Recognition of a Streptomyces universal stress protein by a minibinder

A tryptophan in a loop, just ahead of a largely hydrophobic β-strand, marked the binding site on the target, a universal stress protein from Streptomyces. Variants of a 68-residue minibinder were ranked against this site, each made from the running best and compared with it. All structures and binding effects described here came from calculation rather than experiment.

Target sequence: MYDDGFGAGRVVAGVSGSPASLAALRSAVDQARRSGRPLVAVVAWEPPEGEKLYSRRPDREWALHWETEARVTLARAFEDAVGGVPSDIEVALRVVRGRPGPVLVELAAAPGDLLVIGGHRGPVHRHARRHAWCPVLTVPLRKVPRAQLRALLAAP

Starting binder: MIKVEVIPLNVPEIDIEEAKEKIEQAIEKLAPFVDTIIEQGLDGVKTNIEHKGKKYAVSLENVEEEEQ

Computed backbone of the complex, before any changes:
């Protein structure tokens, strides 16, 4: 056994079901494979009425509904991104109530962790840039840039 | 191409010379991701550092060159 403050961390990825989050999940799986590390895939959900209203009258069945929806989102994301939960790496699936940025940063707290996020700019990206102390790998939601599209269309 | 950026988080400006060793260490920590970023077209990778109470984000950003 070896104390590992560098490479023993986990790869942490946030899942929302968006195309950007699927791209991030694909990259996170690739990173976990390359490094031999566990992958933690997280869906963060917030009550649709807002945390303040929910906290006044917490409802177990309401929360269970949204946790179930989050688990469905997580399973579907793996199907869409990589064809199902990989069996060649260790995968932990987490459903957490909270804002996505803070949830991800708190889960990716070890200095050896890698946080993988998708999207060009957004609250998760801004929060991670300011607060995460592990490396944060950013995966774009990319359409073909217009210049590249023009080059492809100009070819005979 | 990979562009190195250093962004102050809790001070108005960065003194790169003062934090040089910490910035270089951060770049070395991020360097293993460069091939993946280029090959997969990722946006980049960043980490935070602290030197004498000053906090910075150090990032390697993938920027596209002009196609003309």
């Amino acid at each position: 056994m070896y104390d590992d403050g560098f490479g023993a961390g986990r790869v942490v990825a946030g899942v929302s079901g968006s195309p950007a989050s699927l791209a991030a999940l694909r990259s996170a799986v690739d990173q976990a494979r390359r490094s031999g590390r566990p992958l933690v895939a997280v869906v963060a959900w917030e009550p649709p009425e807002g945390e303040k209203l929910y906290s006044r009258r917490p409802d177990r069945e309401w929360a269970l509904h949204w946790e179930t929806e989050a688990r469905v989102t997580l399973a579907r994301a793996f199907e869409d991104a990589v064809g199902g939960v990989p069996s060649d790496i260790e995968v932990a699936l987490r459903v957490v109530r909270g804002r996505p940025g803070p949830v991800l940063v708190e889960l990716a707290a070890a200095p050896g962790d890698l946080l993988v996020i998708g999207g060009h700019r957004g609250p998760v990206h801004r929060h991670a840039r300011r607060h995460a102390w592990c490396p944060v790998l950013t995966v774009p939601l990319r359409k073909v840039p217009r210049a590249q599209l023009r080059a492809l269309l100009a070819a005979p | 191409m990979i562009k190195v950026e250093v962004i102050p988080l809790n001070v108005p400006e960065i003194d790169i010379e003062e934090a040089k060793e910490k910035i270089e260490q951060a770049i070395e920590k991020l360097a293993p991701f460069v091939d993946t970023i280029i090959e997969q077209g990722l946006d980049g990778v960043k980490t935070n550092i602290e030197h004498k109470g000053k906090k910075y984000a150090v990032s390697l950003e993938n920027v596209e060159e002009e196609e003309q």

In the starting model, the binder's second strand paired with the target's strand through backbone hydrogen bonds, from binder D43 and G44 to target T138 and from binder K46 to target V136. The binder's first helix lay across target Q31, L114, P135 and L137. Binder N48, E50 and K55 gathered around the target's tryptophan, W133.

Variant 1. D43E was predicted to be neutral and was not kept. At this position in the binder's second strand, glutamate made the same backbone hydrogen bond to target T138 as aspartate did, and likewise rested against T138 and P140. A bond between main chains probably had little to gain from one more methylene in the side chain.

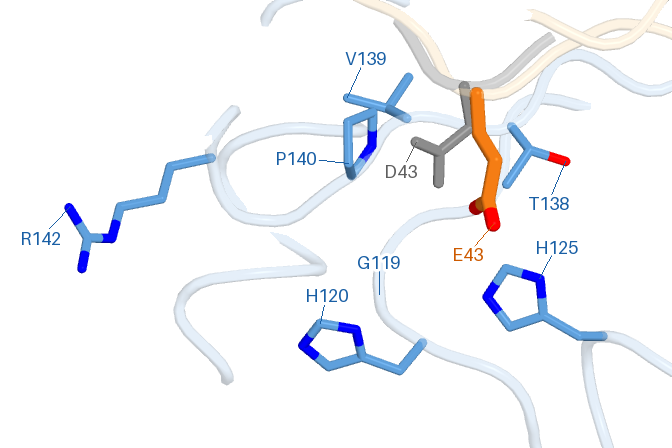
D43E near target T138, V139 and P140, with the old side chain in gray, the new one in orange and target residues in blue. The close-ups each come from a single predicted structure, whose polar contacts are dashed; only those that persist from model to model count as bonds in the text.

Variant 2. L42A was computed to be strongly unfavorable. The leucine had reached from a binder loop onto target L137, V139 and P140, and with alanine the complex could no longer be modelled reliably. A methyl group was presumably too small to cover this hydrophobic patch, and leucine stayed.

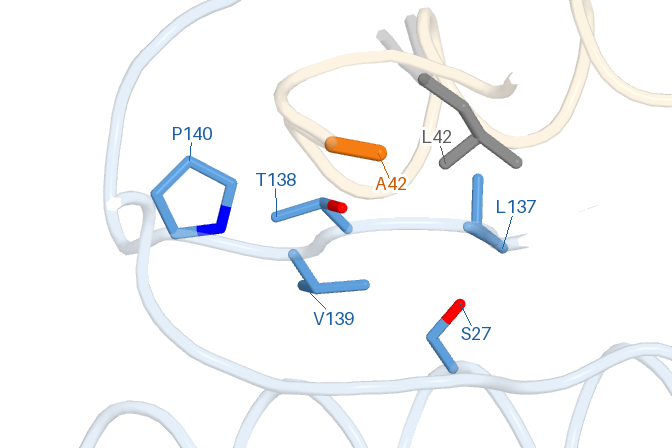
L42A beside target L137, V139 and P140.

Variant 3. The prediction for V45Y was strongly deleterious, so valine was retained. It had lain against target L137 from the binder's second strand, whereas the tyrosine variant had no dependable placement on the target. The space beside the paired strands may have been too tight for an aromatic ring.

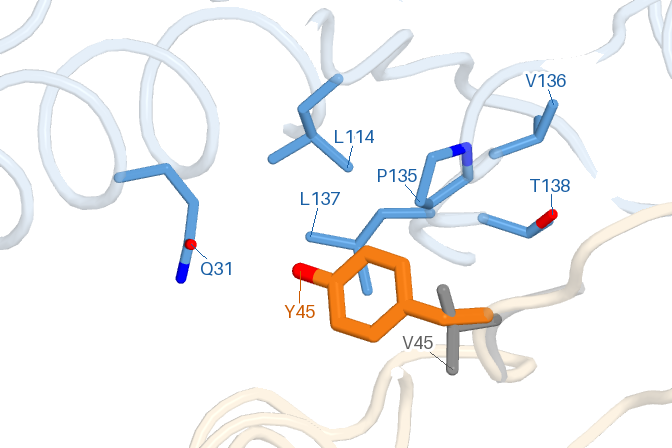
V45Y, superimposed on the earlier design's pose, with target L114, P135, V136 and L137.

Variant 4. Together, G41Y/N48Y were computed to be strongly unfavorable and were dropped. Binder G41, in a loop, had only grazed target P140, while binder N48 had hydrogen-bonded to the backbone of target R130 and A132 and leaned on W133. No trustworthy binding geometry emerged with the two tyrosines. Lost loop flexibility, lost hydrogen bonds or crowding could each have been responsible, and the two mutations were not tested separately.

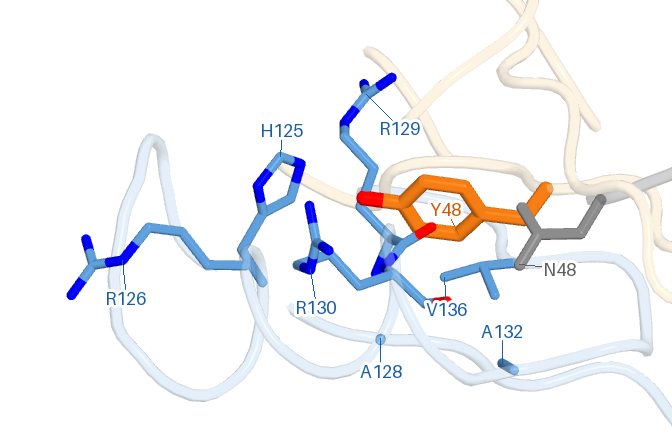
N48Y, overlaid on the earlier design's pose, with target R129, R130 and A132.

Variant 5. S59V, in the binder's third strand, was predicted to be neutral. Serine had made no lasting contact with the target, and valine only brushed target R129. Binder T47 gained a hydrogen bond to the backbone of target W133, but this brought no clear advantage, and the running best stood.

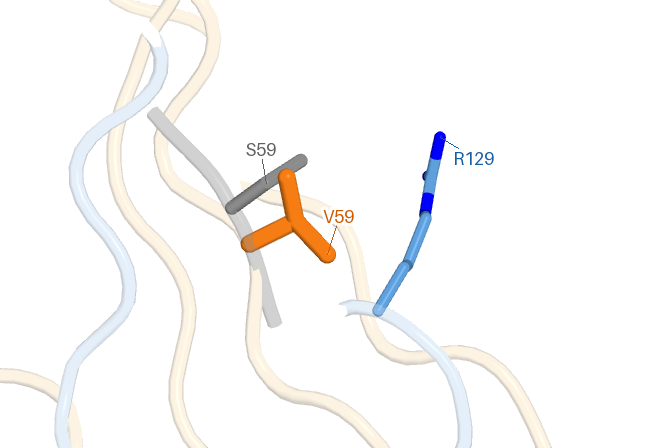
S59V and target R129.

Variant 6. The computed effect of T47L was negligible, and threonine remained. In the binder's second strand it had skimmed target W133, C134 and P135, and leucine settled more fully against the last two. The added nonpolar contact may have been offset by giving up a β-branched residue well suited to a strand.

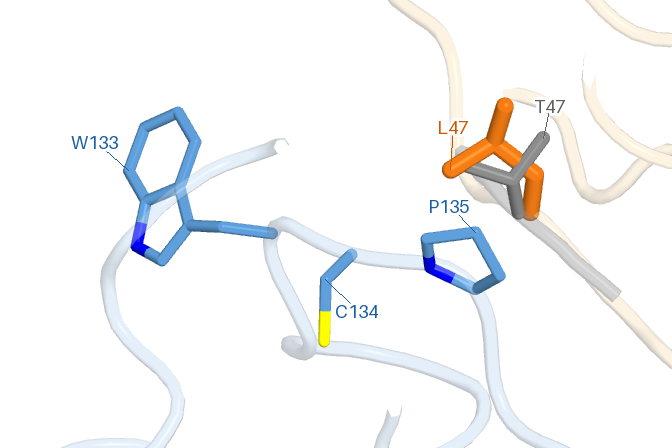
T47L alongside target W133, C134 and P135.

Variant 7. V45I/A57D was predicted to be deleterious and was set aside. Binder V45 had rested on target L137, and binder A57, in the third strand, had lightly touched target R129; the variant's position on the target was too uncertain to assign new contacts. Isoleucine might have crowded a close fit, or aspartate, a poor strand former, might have unsettled the binder's sheet. Placing an acid near the arginine did not, in any case, rescue the pair.

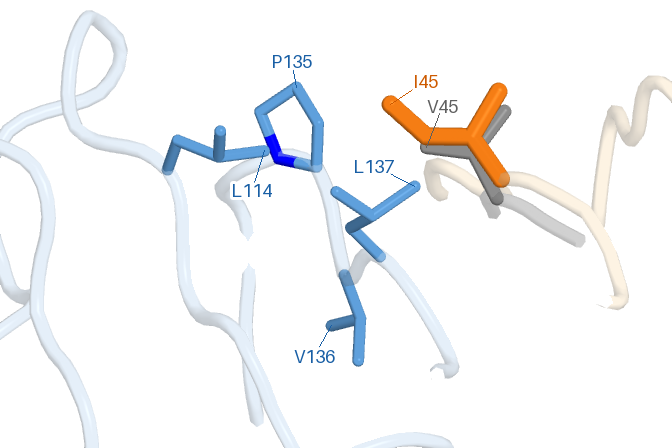
V45I with target L114, P135, V136 and L137.

Variant 8. K46F/E67M was computed to be strongly favorable and became the running best. The lysine in the binder's second strand had hydrogen-bonded to the backbone of target A128, R129 and A132 and lain along R129 and V136. Phenylalanine gave up those hydrogen bonds but kept the main-chain pairing with target V136 and covered a wider surface, formed by A128, R129, V136 and T138. Binder G44 also gained a hydrogen bond from its backbone to target T138. Binder position 67, in the terminal loop, made no persistent contact before or after. The fit of the ring was therefore the likelier source of the gain, although neither mutation was tried alone.

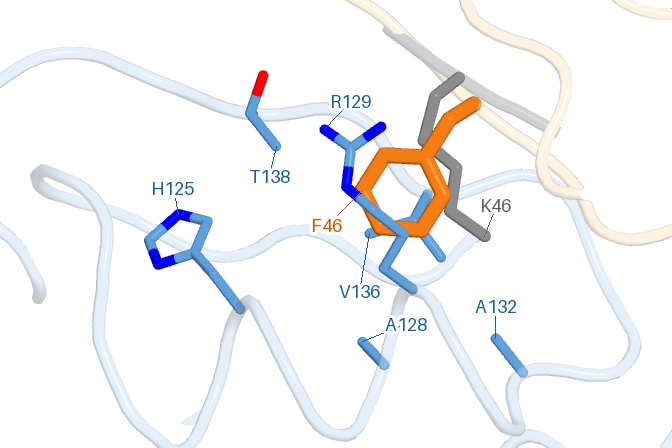
K46F among target A128, R129, V136 and T138.

Variant 9. A31I was predicted to be neutral and was not carried forward. Although it belonged to the binder helix that crossed the site, neither alanine nor isoleucine engaged the target consistently, so the added hydrophobic bulk apparently had nothing to cover.

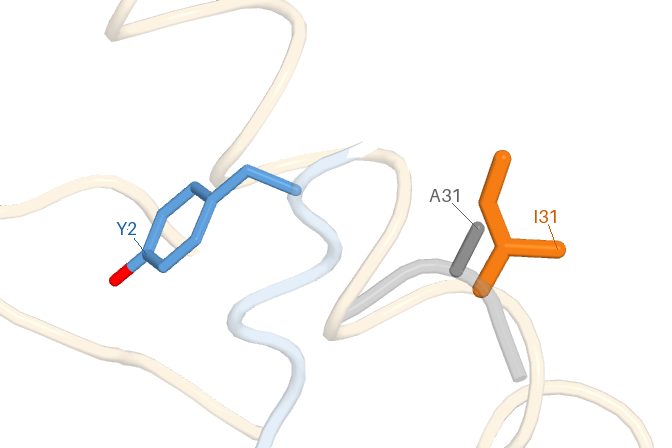
A31I and target Y2.

Variant 10. For M67H the prediction was also neutral, and methionine stayed. Neither residue held a contact with the target, and a contact between binder L9 and target R130 disappeared without evident cost. This tolerance was consistent with position 67 having played little part in variant 8.

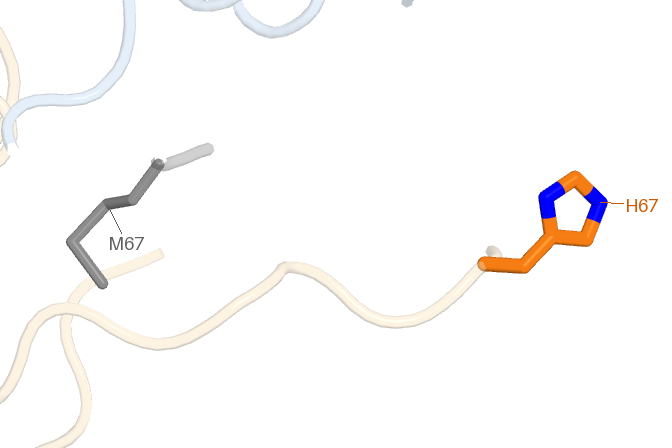
M67H, with the old binder superimposed on the new pose and no target residue near enough to draw.

Variant 11. E61D was computed to make little difference and was not adopted. Glutamate in the binder's third strand had formed a salt bridge with target R129, which the shorter aspartate did not maintain. Binder N48 also lost a hydrogen bond to the backbone of target A132. The salt bridge seemed to be worth little, as is common where water competes for both charges.

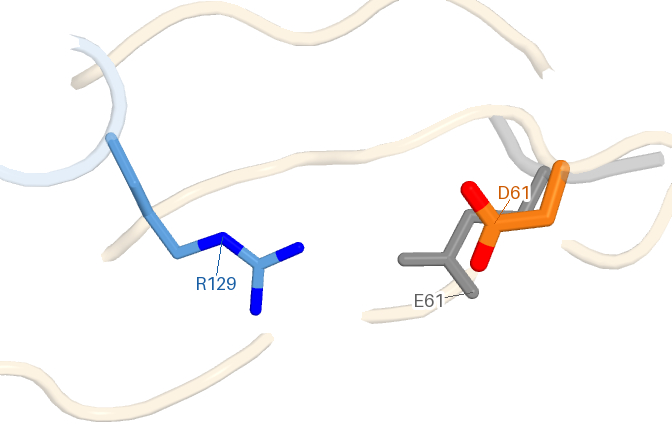
E61D and target R129.

Variant 12. F33Y was predicted to be beneficial and joined the running best. Phenylalanine in the binder's first helix had sat against target L114 and P135. Tyrosine preserved both contacts, also met target F6 and Q31, and hydrogen-bonded to target R37. Elsewhere, binder T47 gained a hydrogen bond to the backbone of target C134, and binder N48 gained packing against target A132 and W133. The site appeared to suit a ring with a polar tip, since it offered a nonpolar surface with a hydrogen-bonding partner at its edge.

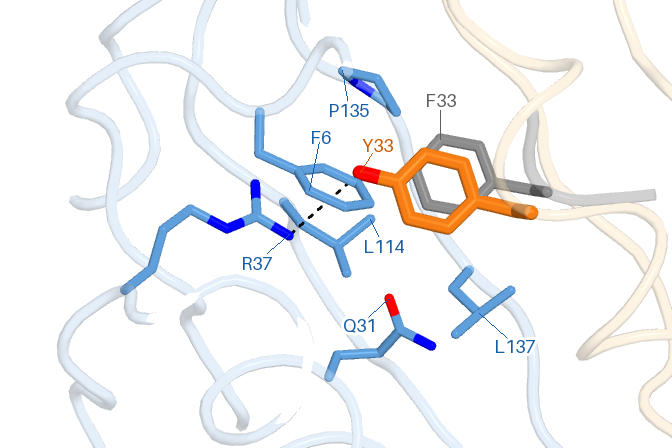
F33Y among target F6, Q31, R37, L114 and P135.

Variant 13. The computed effect of A57L was favorable, and this mutation was also carried forward. Where alanine in the binder's third strand had scarcely reached target R129, leucine lay against it. Binder N48 gained a main-chain hydrogen bond with target A132 and lost its bond to the backbone of target R130, and the salt bridge from binder E61 to target R129 disappeared. Arginine has an aliphatic stem as well as a charge, and the result suggested that covering this one was worth more than pairing it with an acid.

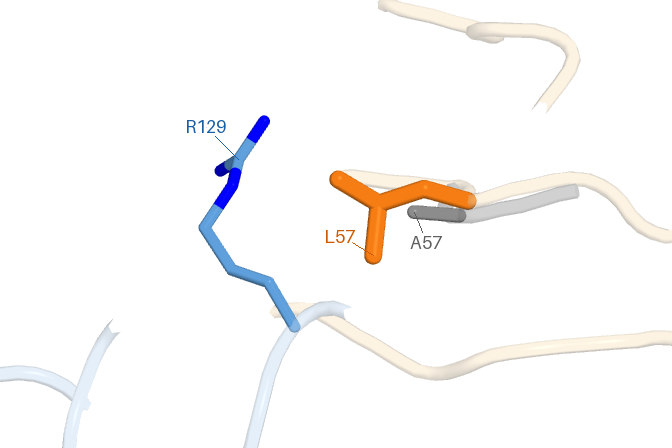
A57L and target R129.

Variant 14. I49M was predicted to be neutral, leaving the running best unchanged. Both side chains made only glancing contact with target W133 from the binder's second strand. The longer, more flexible methionine found no further hold on the tryptophan.

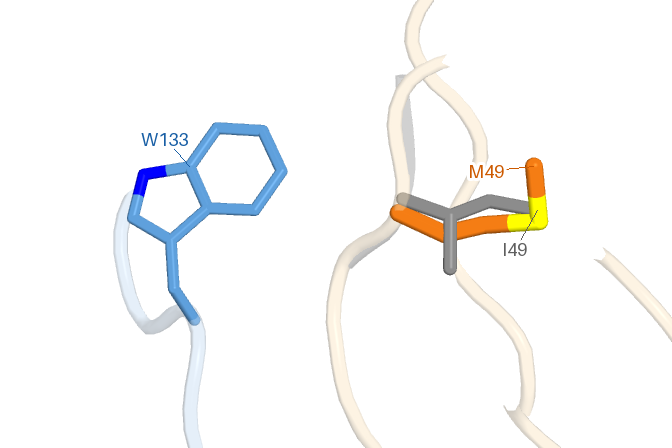
I49M and target W133.

Variant 15. E64W was computed to have no clear effect and was not kept. Neither glutamate nor tryptophan made a stable contact from the binder's terminal loop. Even a large aromatic group presumably offered little without a surface to rest on.

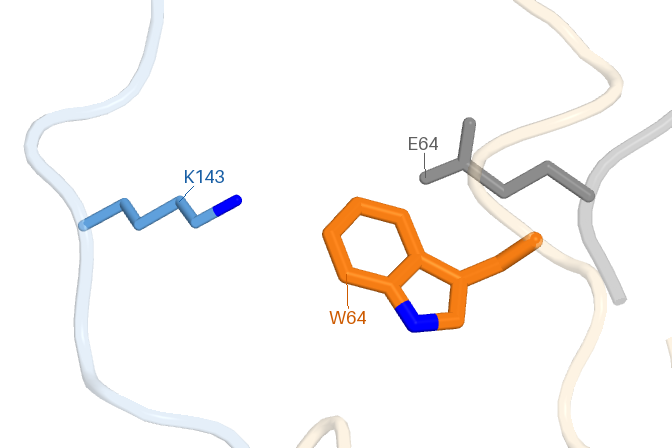
E64W and target K143.

Variant 16. The pair K29M/L42E was predicted to be deleterious and was discarded. Methionine in the binder helix rested on target P135, as lysine had. Glutamate in the binder loop still touched target L137 and V139 and hydrogen-bonded to S27, but it lost leucine's contact with P140. A new salt bridge from binder E39 to target R34 did not make up the difference. A charge on the hydrophobic patch was the more plausible cause, in keeping with L42A, although a contribution from K29M could not be excluded.

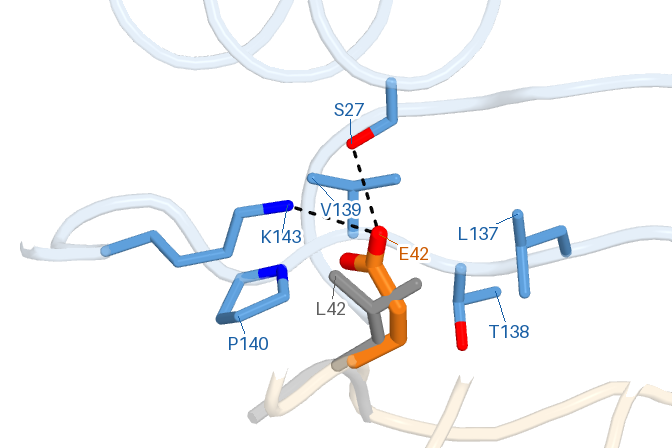
L42E with target S27, L137, V139 and P140.

Variant 17. G44H was computed to be unfavorable, and glycine was retained. Histidine hydrogen-bonded to target H125 and T138 and pressed against T138, but binder positions 43 and 44 both lost their main-chain pairing with that threonine. Binder I37 also came away from target L137, and binder L42 from target P140. New polar links formed from binder T36, E39 and Q40 to target Q31, R34 and S27, respectively. The histidine seemed to have wedged the strands apart, at a cost that these links did not repay.

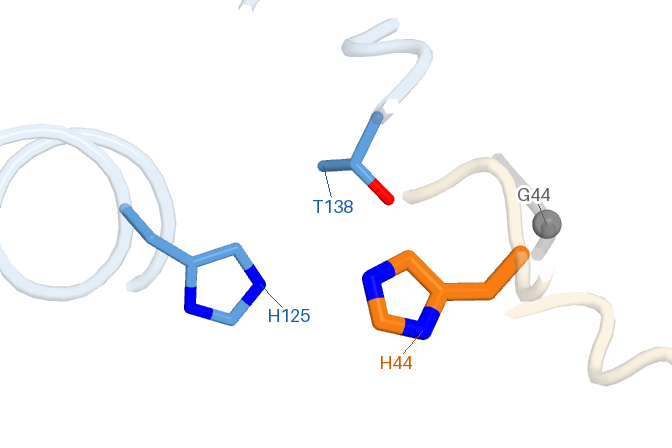
G44H with target H125 and T138.

Variant 18. E39D was predicted to be neutral and was not taken up. Glutamate in the binder helix had just reached target R34, and aspartate made no regular contact. So marginal an interaction probably left little to lose.

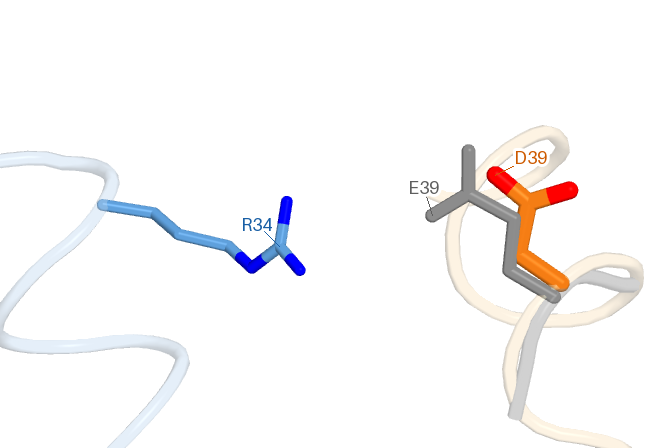
E39D and target R34.

The best design overall was variant 13, which carried F33Y/K46F/A57L/E67M relative to the start. It was computed to be far more favorable than the starting binder, and its interface was predicted with confidence.

Final binder: MIKVEVIPLNVPEIDIEEAKEKIEQAIEKLAPYVDTIIEQGLDGVFTNIEHKGKKYLVSLENVEEEMQ

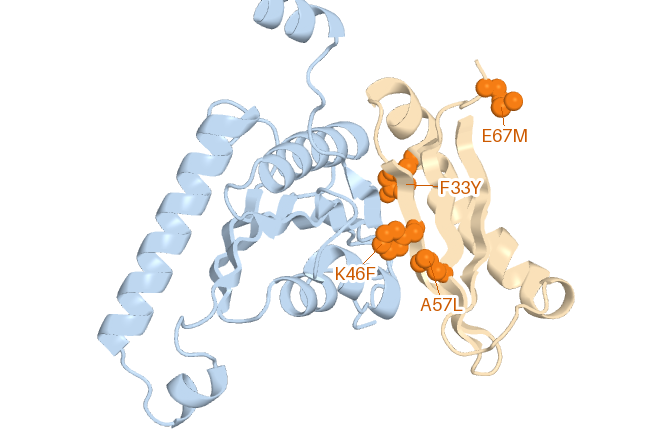
The whole final complex, with the target in pale blue, the binder in pale orange and the side chains that differ from the start as orange spheres.

Taken together, the predictions favored a binder strand paired closely with target V136 and T138, with nonpolar side chains around it. Along that stretch of the binder they favored leucine at 42 to cover target L137, V139 and P140, glycine at 44 to let the backbones meet, and a compact valine at 45. Phenylalanine at 46 belonged to the largest gain, though it was tested only alongside a second mutation. Beyond that strand, they favored tyrosine at binder position 33, covering target L114 and P135 while hydrogen-bonding to R37, and leucine at binder position 57 against target R129. Binder N48 maintained hydrogen bonds to the target backbone near W133, but its own contribution was never isolated.

The predictions argued against shrinking binder position 42 or placing a bulky ring at 44 or 45. Less certainly, because the evidence came from paired mutations, they argued against acids at 42 and 57 and tyrosines at 41 and 48. They were largely indifferent to the binder's terminal loop and to the length of its acidic side chains at 39, 43 and 61, and they did not reward new polar contacts that came at the expense of strand pairing or hydrophobic cover.